The target is a hemerythrin family protein from Rhodospirillales: MTPFRWRDNLSLDVPAVDKDHRHLIDLLNRLRYMALAGDDRQAVGDVLWELVQYTAEHFTREEMLMRLSGYPGYKAHRHIHDNLRQRVADLYTEYRRVPATFDVQEFYQFLADWLLMHILGEDMKIKPYVEKLAEARAA

The starting design is an 86-residue minibinder: DKVVELLRQAFVKYFKDDEAIAETFAEAMKSAVEKDPEAAKKAFKELRDDLKYLAYYFKKGGGSSSKFFKKMYKVISSLLKELEKQ

Structure prediction before any mutation:
């Protein structure tokens, strides 16, 4: 498992969103270390629950910015978020029911790949609209 | 100007330890109100409804995230109350 590292090209220059992405990366790397170390089920479950919660907070913050900035792709972007919310919630529910069958390494790789592609492919599209909103006040 | 000061006071009250949230959202909300007050009110009402639901959802599940959603709900509700006076 390769660790997920922050890189400057992931920045949207939006402090709340960049902080969120860094924190999600940190949570994912905690899960990775637990999978490698063979940590107990309770500790893994706590990190998974934190991921469910923080993902919901993070998507809500992005969706707020999309609405406030008038981003025209809001509905399609929110649909992508809703799908991941549901997938993460379903996986956490499955972990609670049958933890012995839960592949922590597979979940880490899925969400790490998803987050990287989502930041670079979808979140970057929001950046010019947030910048335009800020520039309107500066004039 | 009264809206700007309300936003500053509300974010200090509810998000004093989260400079990133205060920096990002206080300015975004201020700019949105200045650009188009009626569109901003509509967006804030929709955000308030979403935040109320999420606060309730995570409170039921015992999740600490209900605190974030509740704090932002209070900021938005205070702002709407001021905007609706006008």
């Amino acid at each position: 498992m390769t660790p997920f590292r922050w890189r400057d090209n992931l920045s949207l220059d939006v402090p709340a969103v960049d902080k969120d992405h860094r924190h999600l990366i940190d949570l994912l790397n905690r899960l990775r270390y637990m999978a490698l170390a063979g940590d107990d089920r309770q500790a893994v479950g706590d990190v998974l629950w934190e991921l469910v919660q923080y993902t919901a907070e993070h998507f809500t913050r992005e969706e707020m910015l999309m609405r406030l900035s008038g981003y025209p792709g809001y509905k399609a972007h929110r649909h992508i978020h809703d799908n991941l919310r549901q997938r993460v919630a379903d996986l956490y529910t499955e972990y609670r029911r049958v933890p012995a069958t839960f592949d922590v390494q597979e979940f880490y790789q899925f969400l790490a790949d998803w987050l990287l592609m989502h930041i670079l492919g979808e979140d970057m599209k929001i950046k010019p609209y947030v910048e335009k909103l800020a520039e309107a006040r500066a004039a | 100007d009264k809206v700007v000061e309300l936003l500053r006071q509300a974010f200090v009250k509810y998000f004093k330890d989260d400079e990133a949230i205060a920096e990002t959202f206080a300015e975004a909300m201020k700019s949105a109100v200045e650009k188009d007050p009626e569109a901003a009110k509509k967006a804030f009402k929709e955000l308030r409804d979403d935040l109320k639901y999420l606060a309730y959802y995570f409170k039921k599940g015992g999740g600490s995230s209900s605190k974030f959603f509740k704090k932002m709900y209070k900021v938005i509700s205070s702002l709407l109350k001021e905007l609706e006076k006008q």

The site is mostly helical. It includes the target's P15, A16 and K19, a stretch from W49 to L68, and L133 through R137, faced mainly by the binder's second, third and fourth helices. All structures here are computed, and each mutation's effect is inferred from the predicted interface rather than measured. Each design is compared with the parent sequence, the best one so far.

The first design changes S to T at position 31, in the binder's second helix, where serine rests against target L133. The modelled interaction is essentially unchanged, and the parent sequence stays. Threonine makes no lasting contact, suggesting that the serine's contact contributes little.

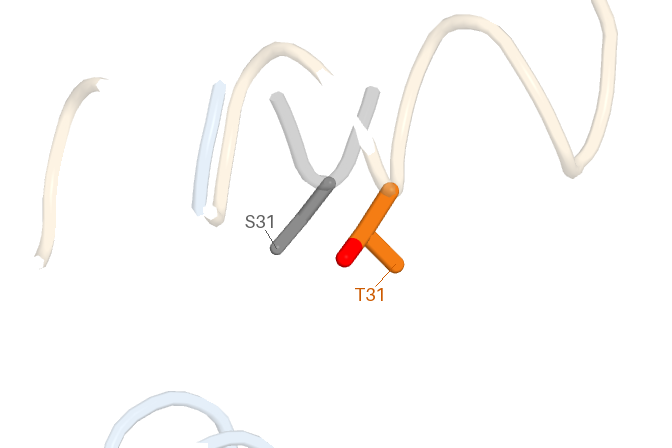
S to T at position 31, with no target residue near enough to draw; close-ups show old side chains in gray, new ones in orange and target residues in blue. In every panel, a dashed line is a polar contact in that particular model; some don't hold up in repeat predictions, and the text doesn't count them.

Next come D to Y at position 18 and F to Y at position 25. The loop residue D18 forms a salt bridge with target K19, while F25 lies against target R61, M64 and L65. The modelled interaction gets weaker, with no reliable placement of the binder. Either the lost charge or a hydroxyl in a greasy patch could be responsible.

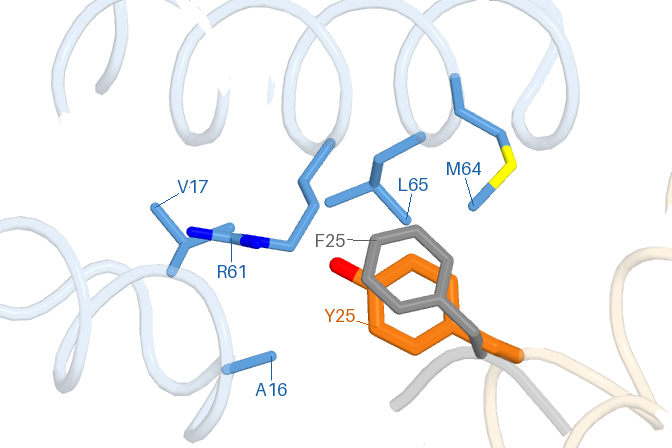
F to Y at position 25, near target R61, M64 and L65.

A to G at position 28 removes a methyl group that grazes target L65, L68 and L133. This weakens the modelled interaction and leaves the binding geometry uncertain. The methyl may fill a small hydrophobic space, and glycine may also loosen the helix.

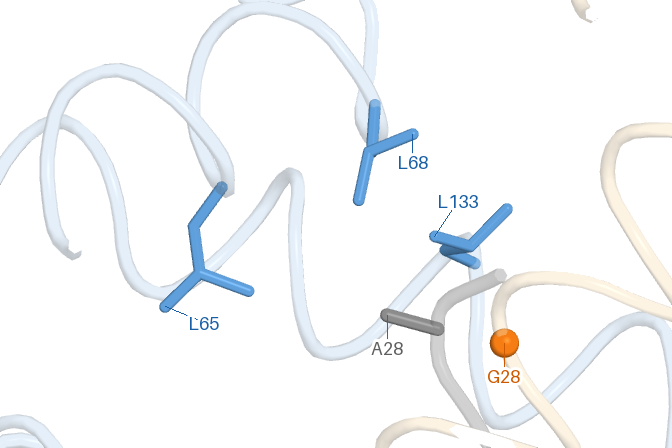
A to G at position 28, overlaid on the parent's pose beside target L65, L68 and L133.

Another design combines I to R at position 21, F to Y at position 25 and A to E at position 28. I21 leans on target R61, and the other two meet the patch around target L65. The modelled interaction is weaker, and no clear arrangement emerges. All three add polarity, and arginine could repel target R61, but their effects cannot be separated.

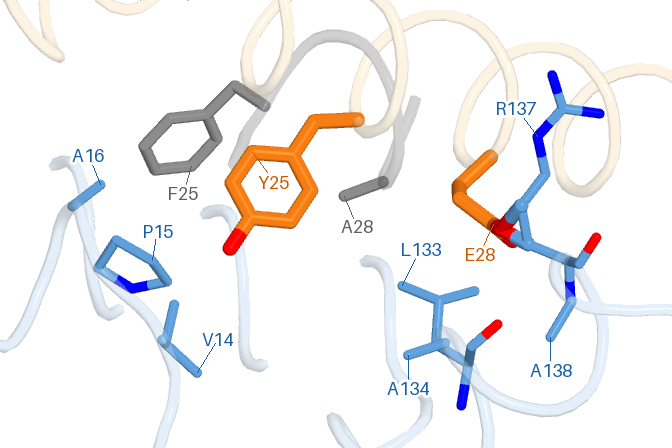
F to Y at position 25 and A to E at position 28, with target A16, L133 and R137.

F to R at position 25 is paired with F to L at position 69, in the fourth helix. The first ring meets target R61, M64 and L65, and the second target A56, E57 and T60. The modelled interaction becomes much weaker. The new contacts are uncertain, but giving up both rings probably costs considerable packing.

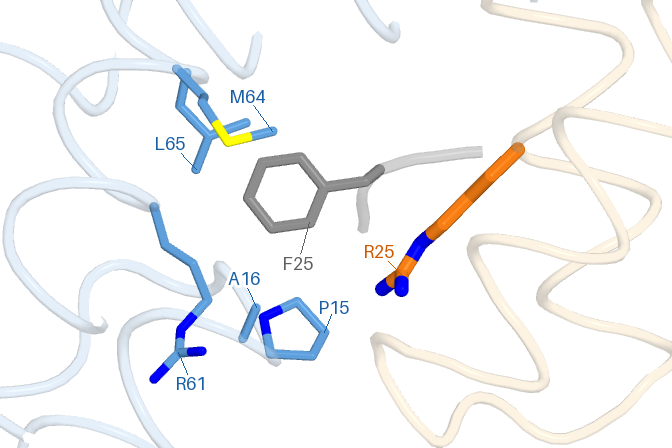
F to R at position 25, overlaid on the parent's pose near target R61, M64 and L65.

D to Y at position 18 returns with F to Q at position 68. D18 pairs with target K19, and F68 lies along target E57 and R61. A much weaker modelled interaction follows, without dependable docking. Losing the salt bridge, the ring or both could explain it.

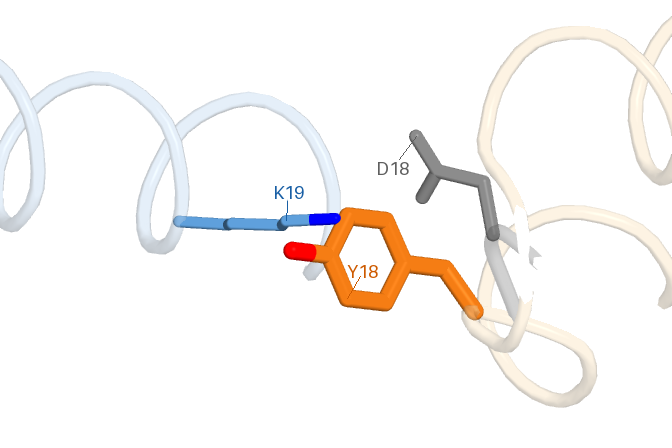
D to Y at position 18, overlaid on the parent's pose beside target K19.

A to S at position 28 and M to R at position 29 replace residues that brush target L68 and, respectively, target L65 and M64. The modelled interaction weakens sharply, and the binder's position is unresolved. A hydroxyl and a charge are probably poor partners for this nonpolar surface.

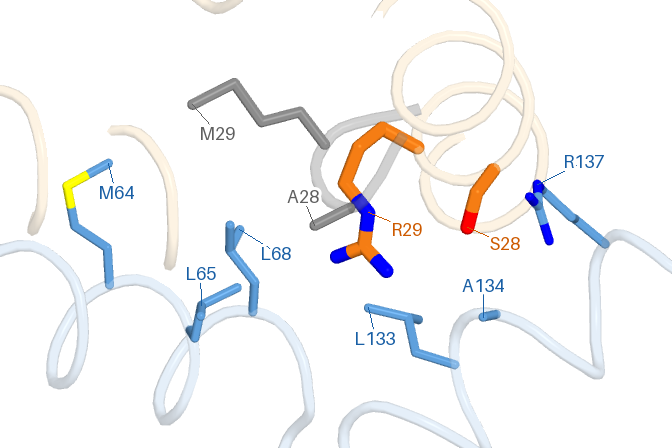
A to S at position 28 and M to R at position 29, overlaid on the parent's pose near target M64, L65 and L68.

The next mutations are A to S at position 20, E to K at position 23 and T to D at position 24. A20 and E23 touch target P15, while T24 hydrogen-bonds to the backbone of target A16 and contacts its side chain and target L65. The modelled interaction gets weaker. With no trustworthy structure, added polarity near these nonpolar residues is only a possible cause.

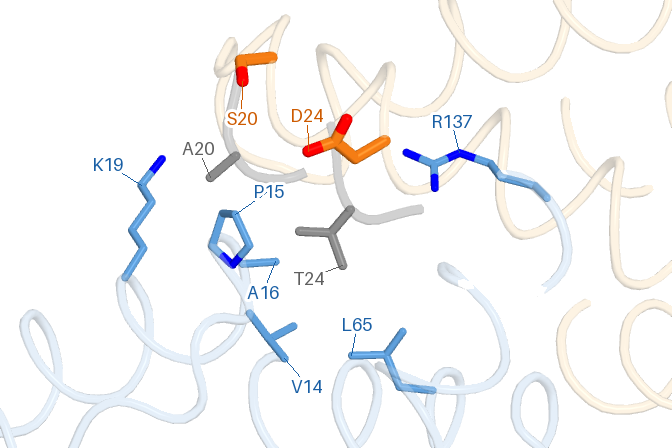
A to S at position 20 and T to D at position 24, overlaid on the parent's pose near target P15, A16 and L65.

F to Y at position 25 now accompanies L to S at position 47, in the third helix. Both original residues contact target M64, and L47 also reaches target R67. The modelled interaction is far weaker, with no settled orientation. Serine is probably too short and polar to replace leucine, though tyrosine may share the responsibility.

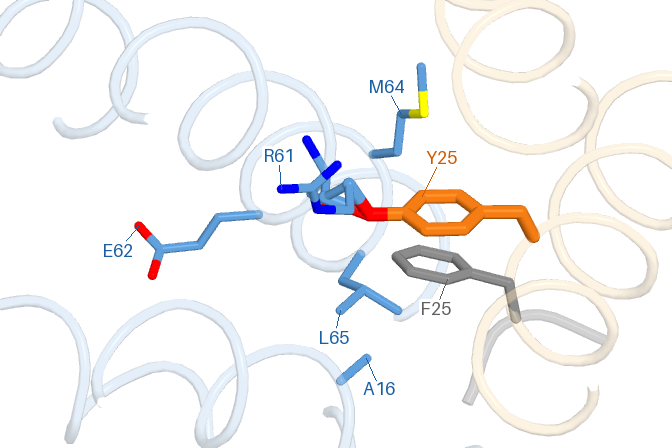
F to Y at position 25, with target R61, M64 and L65.

F to R at position 44 replaces a ring that sits against target L68. This mutation alone makes the modelled interaction much weaker and the placement unreliable. A charged group probably cannot cover that leucine as the ring does, and it may disturb the binder's own packing.

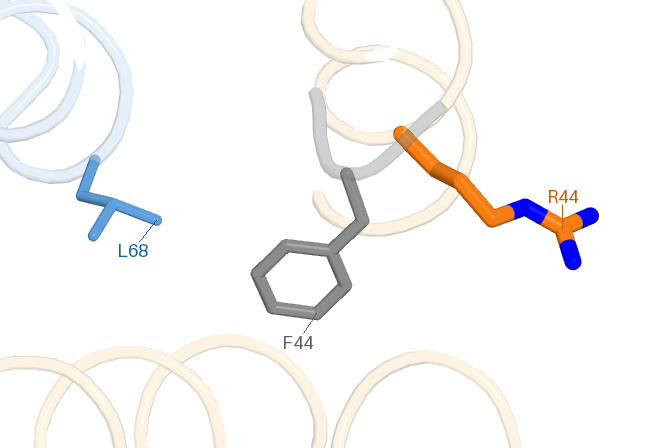
F to R at position 44, beside target L68.

K to I at position 30 comes with F to W at position 58. K30 has no persistent target contact, while F58 meets target W49, Q53 and A56. The modelled interaction becomes much stronger, and this design becomes the parent sequence. W58 keeps those partners and adds target V52. I30 and S31 now lie against target R137, although binder S64 loses a backbone hydrogen bond to target Q53. Broader nonpolar coverage is the likely reason, but neither mutation is tested alone.

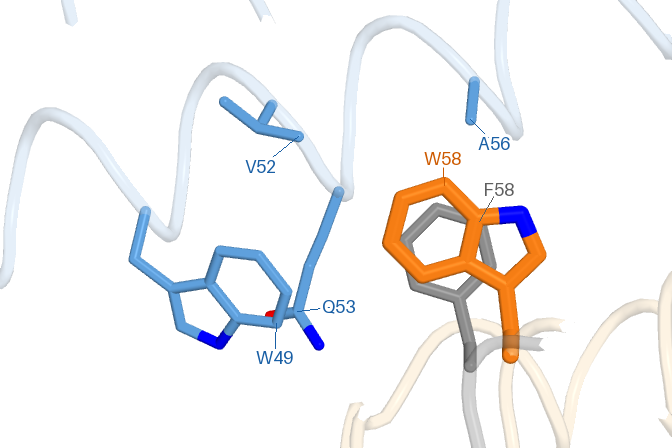
F to W at position 58, among target W49, V52, Q53 and A56.

On this background, S to V at position 31 joins L to N at position 47. S31 touches target L133 and R137, and L47 contacts target M64, R67 and L68. The modelled interaction weakens greatly, leaving no credible docking. Since valine resembles the threonine tolerated earlier, the polar replacement of L47 is the likelier cause, though unproven.

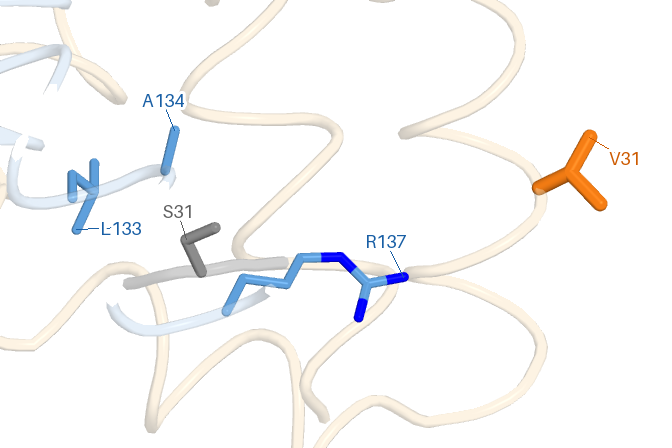
S to V at position 31, overlaid on the parent's pose near target L133 and R137.

S to G at position 31 removes the side chain that meets target L133 and R137. The modelled interaction gets stronger, and the mutation is carried forward. Glycine only skims target L133, A136 and R137, and binder E23 loses contact with target P15. These contacts do not explain the gain, though the helix may settle more comfortably.

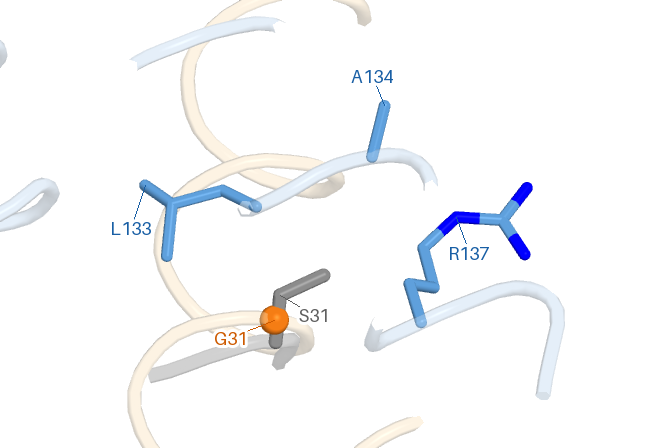
S to G at position 31, near target L133 and R137.

S to K at position 64 alters a fourth-helix residue in light contact with target Q53 and E57. The strength of the modelled interaction hardly moves, so serine stays. Lysine merely grazes target Q53 and forms no salt bridge with target E57, which may be why its charge adds nothing.

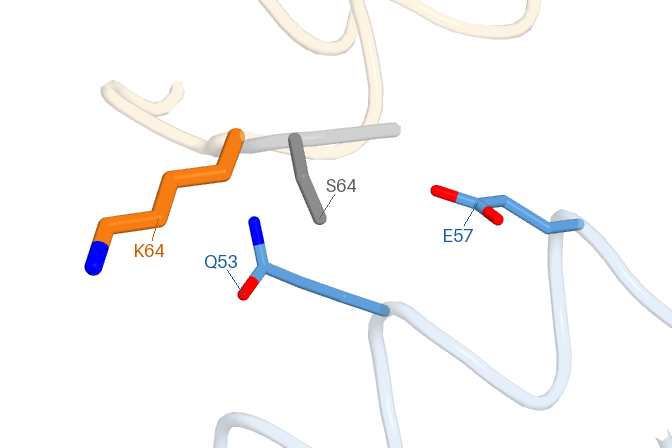
S to K at position 64, beside target Q53 and E57.

F to L at position 68 replaces the ring spanning target E57 and R61. The result is a weaker modelled interaction. Leucine keeps target E57 but loses target R61, suggesting that a flat aromatic face suits the arginine better.

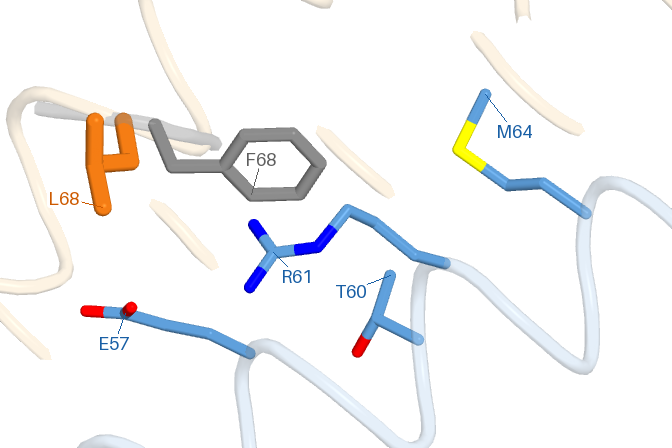
F to L at position 68, near target E57 and R61.

T to D at position 24 is combined with A to L at position 28. T24 contacts target A16 and L65, and A28 lightly touches target L65, L68 and L133. The modelled interaction is far weaker. L28 presses against target L65 and L68, while D24 keeps the hydrogen bond to target A16 but trades target L65 for P15. Binder D18 and A20 lose their contacts, and binder R8 approaches the like-charged target R137. The bulkier leucine or the new charge may displace the helix.

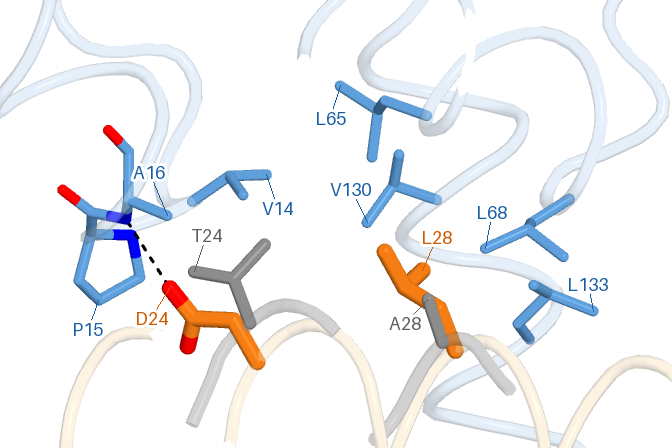
T to D at position 24 and A to L at position 28, with target P15, A16, L65 and L68.

Another design makes E to A at position 34, L to N at position 51 and G to K at position 61. All three are marginal contacts: E34 with target A136 and R137, L51 with target T60 and M64, and G61 with target W49. The modelled interaction strengthens, making this the parent sequence. The new residues remain peripheral, but binder S64 and S65 gain hydrogen bonds to target Q53. The benefit may be indirect and cannot be assigned to one mutation.

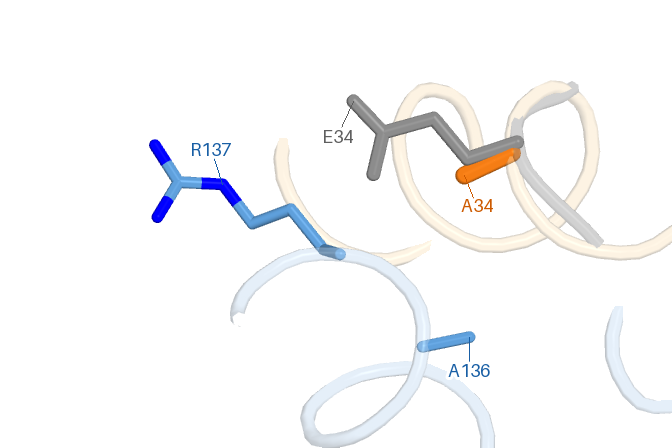
E to A at position 34, near target A136 and R137.

This design is the best overall, with I30, G31, A34, N51, W58 and K61. Its interface is confidently predicted, and its modelled interaction is much stronger than that of the starting design.

The final sequence is: DKVVELLRQAFVKYFKDDEAIAETFAEAMIGAVAKDPEAAKKAFKELRDDNKYLAYYWKKKGGSSSKFFKKMYKVISSLLKELEKQ

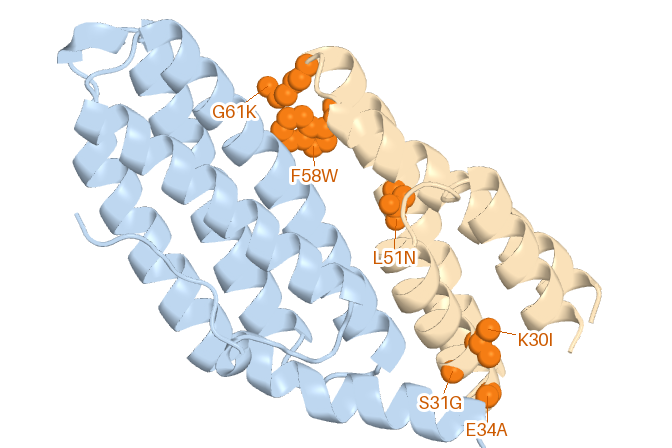
The final complex, with the target in pale blue, the binder in pale orange and the mutated side chains as orange spheres.

The predictions favor a binder that covers target M64, L65 and L68 with hydrophobic side chains, supplied by F25, M29, A32, F44, L47 and M72. They favor an aromatic ring at binder position 68 against target E57 and R61, and, as a pair, W58 beside target W49 and V52 with I30 against target R137. Small residues suit the second helix's closest approaches, with alanine at 28 and glycine at 31. Around this core, binder D18, E27 and E46 pair with target K19, R137 and R67, while binder T24, S64 and S65 hydrogen-bond to target A16, Q53 and E57.

The predictions argue against arginine at binder position 44, glycine at 28 and leucine at 68, each tested alone. Evidence from combined mutations also discourages polar or charged replacements at 25, 28, 29 and 47, aspartate at 24, bulk at 28 and loss of the acid at 18.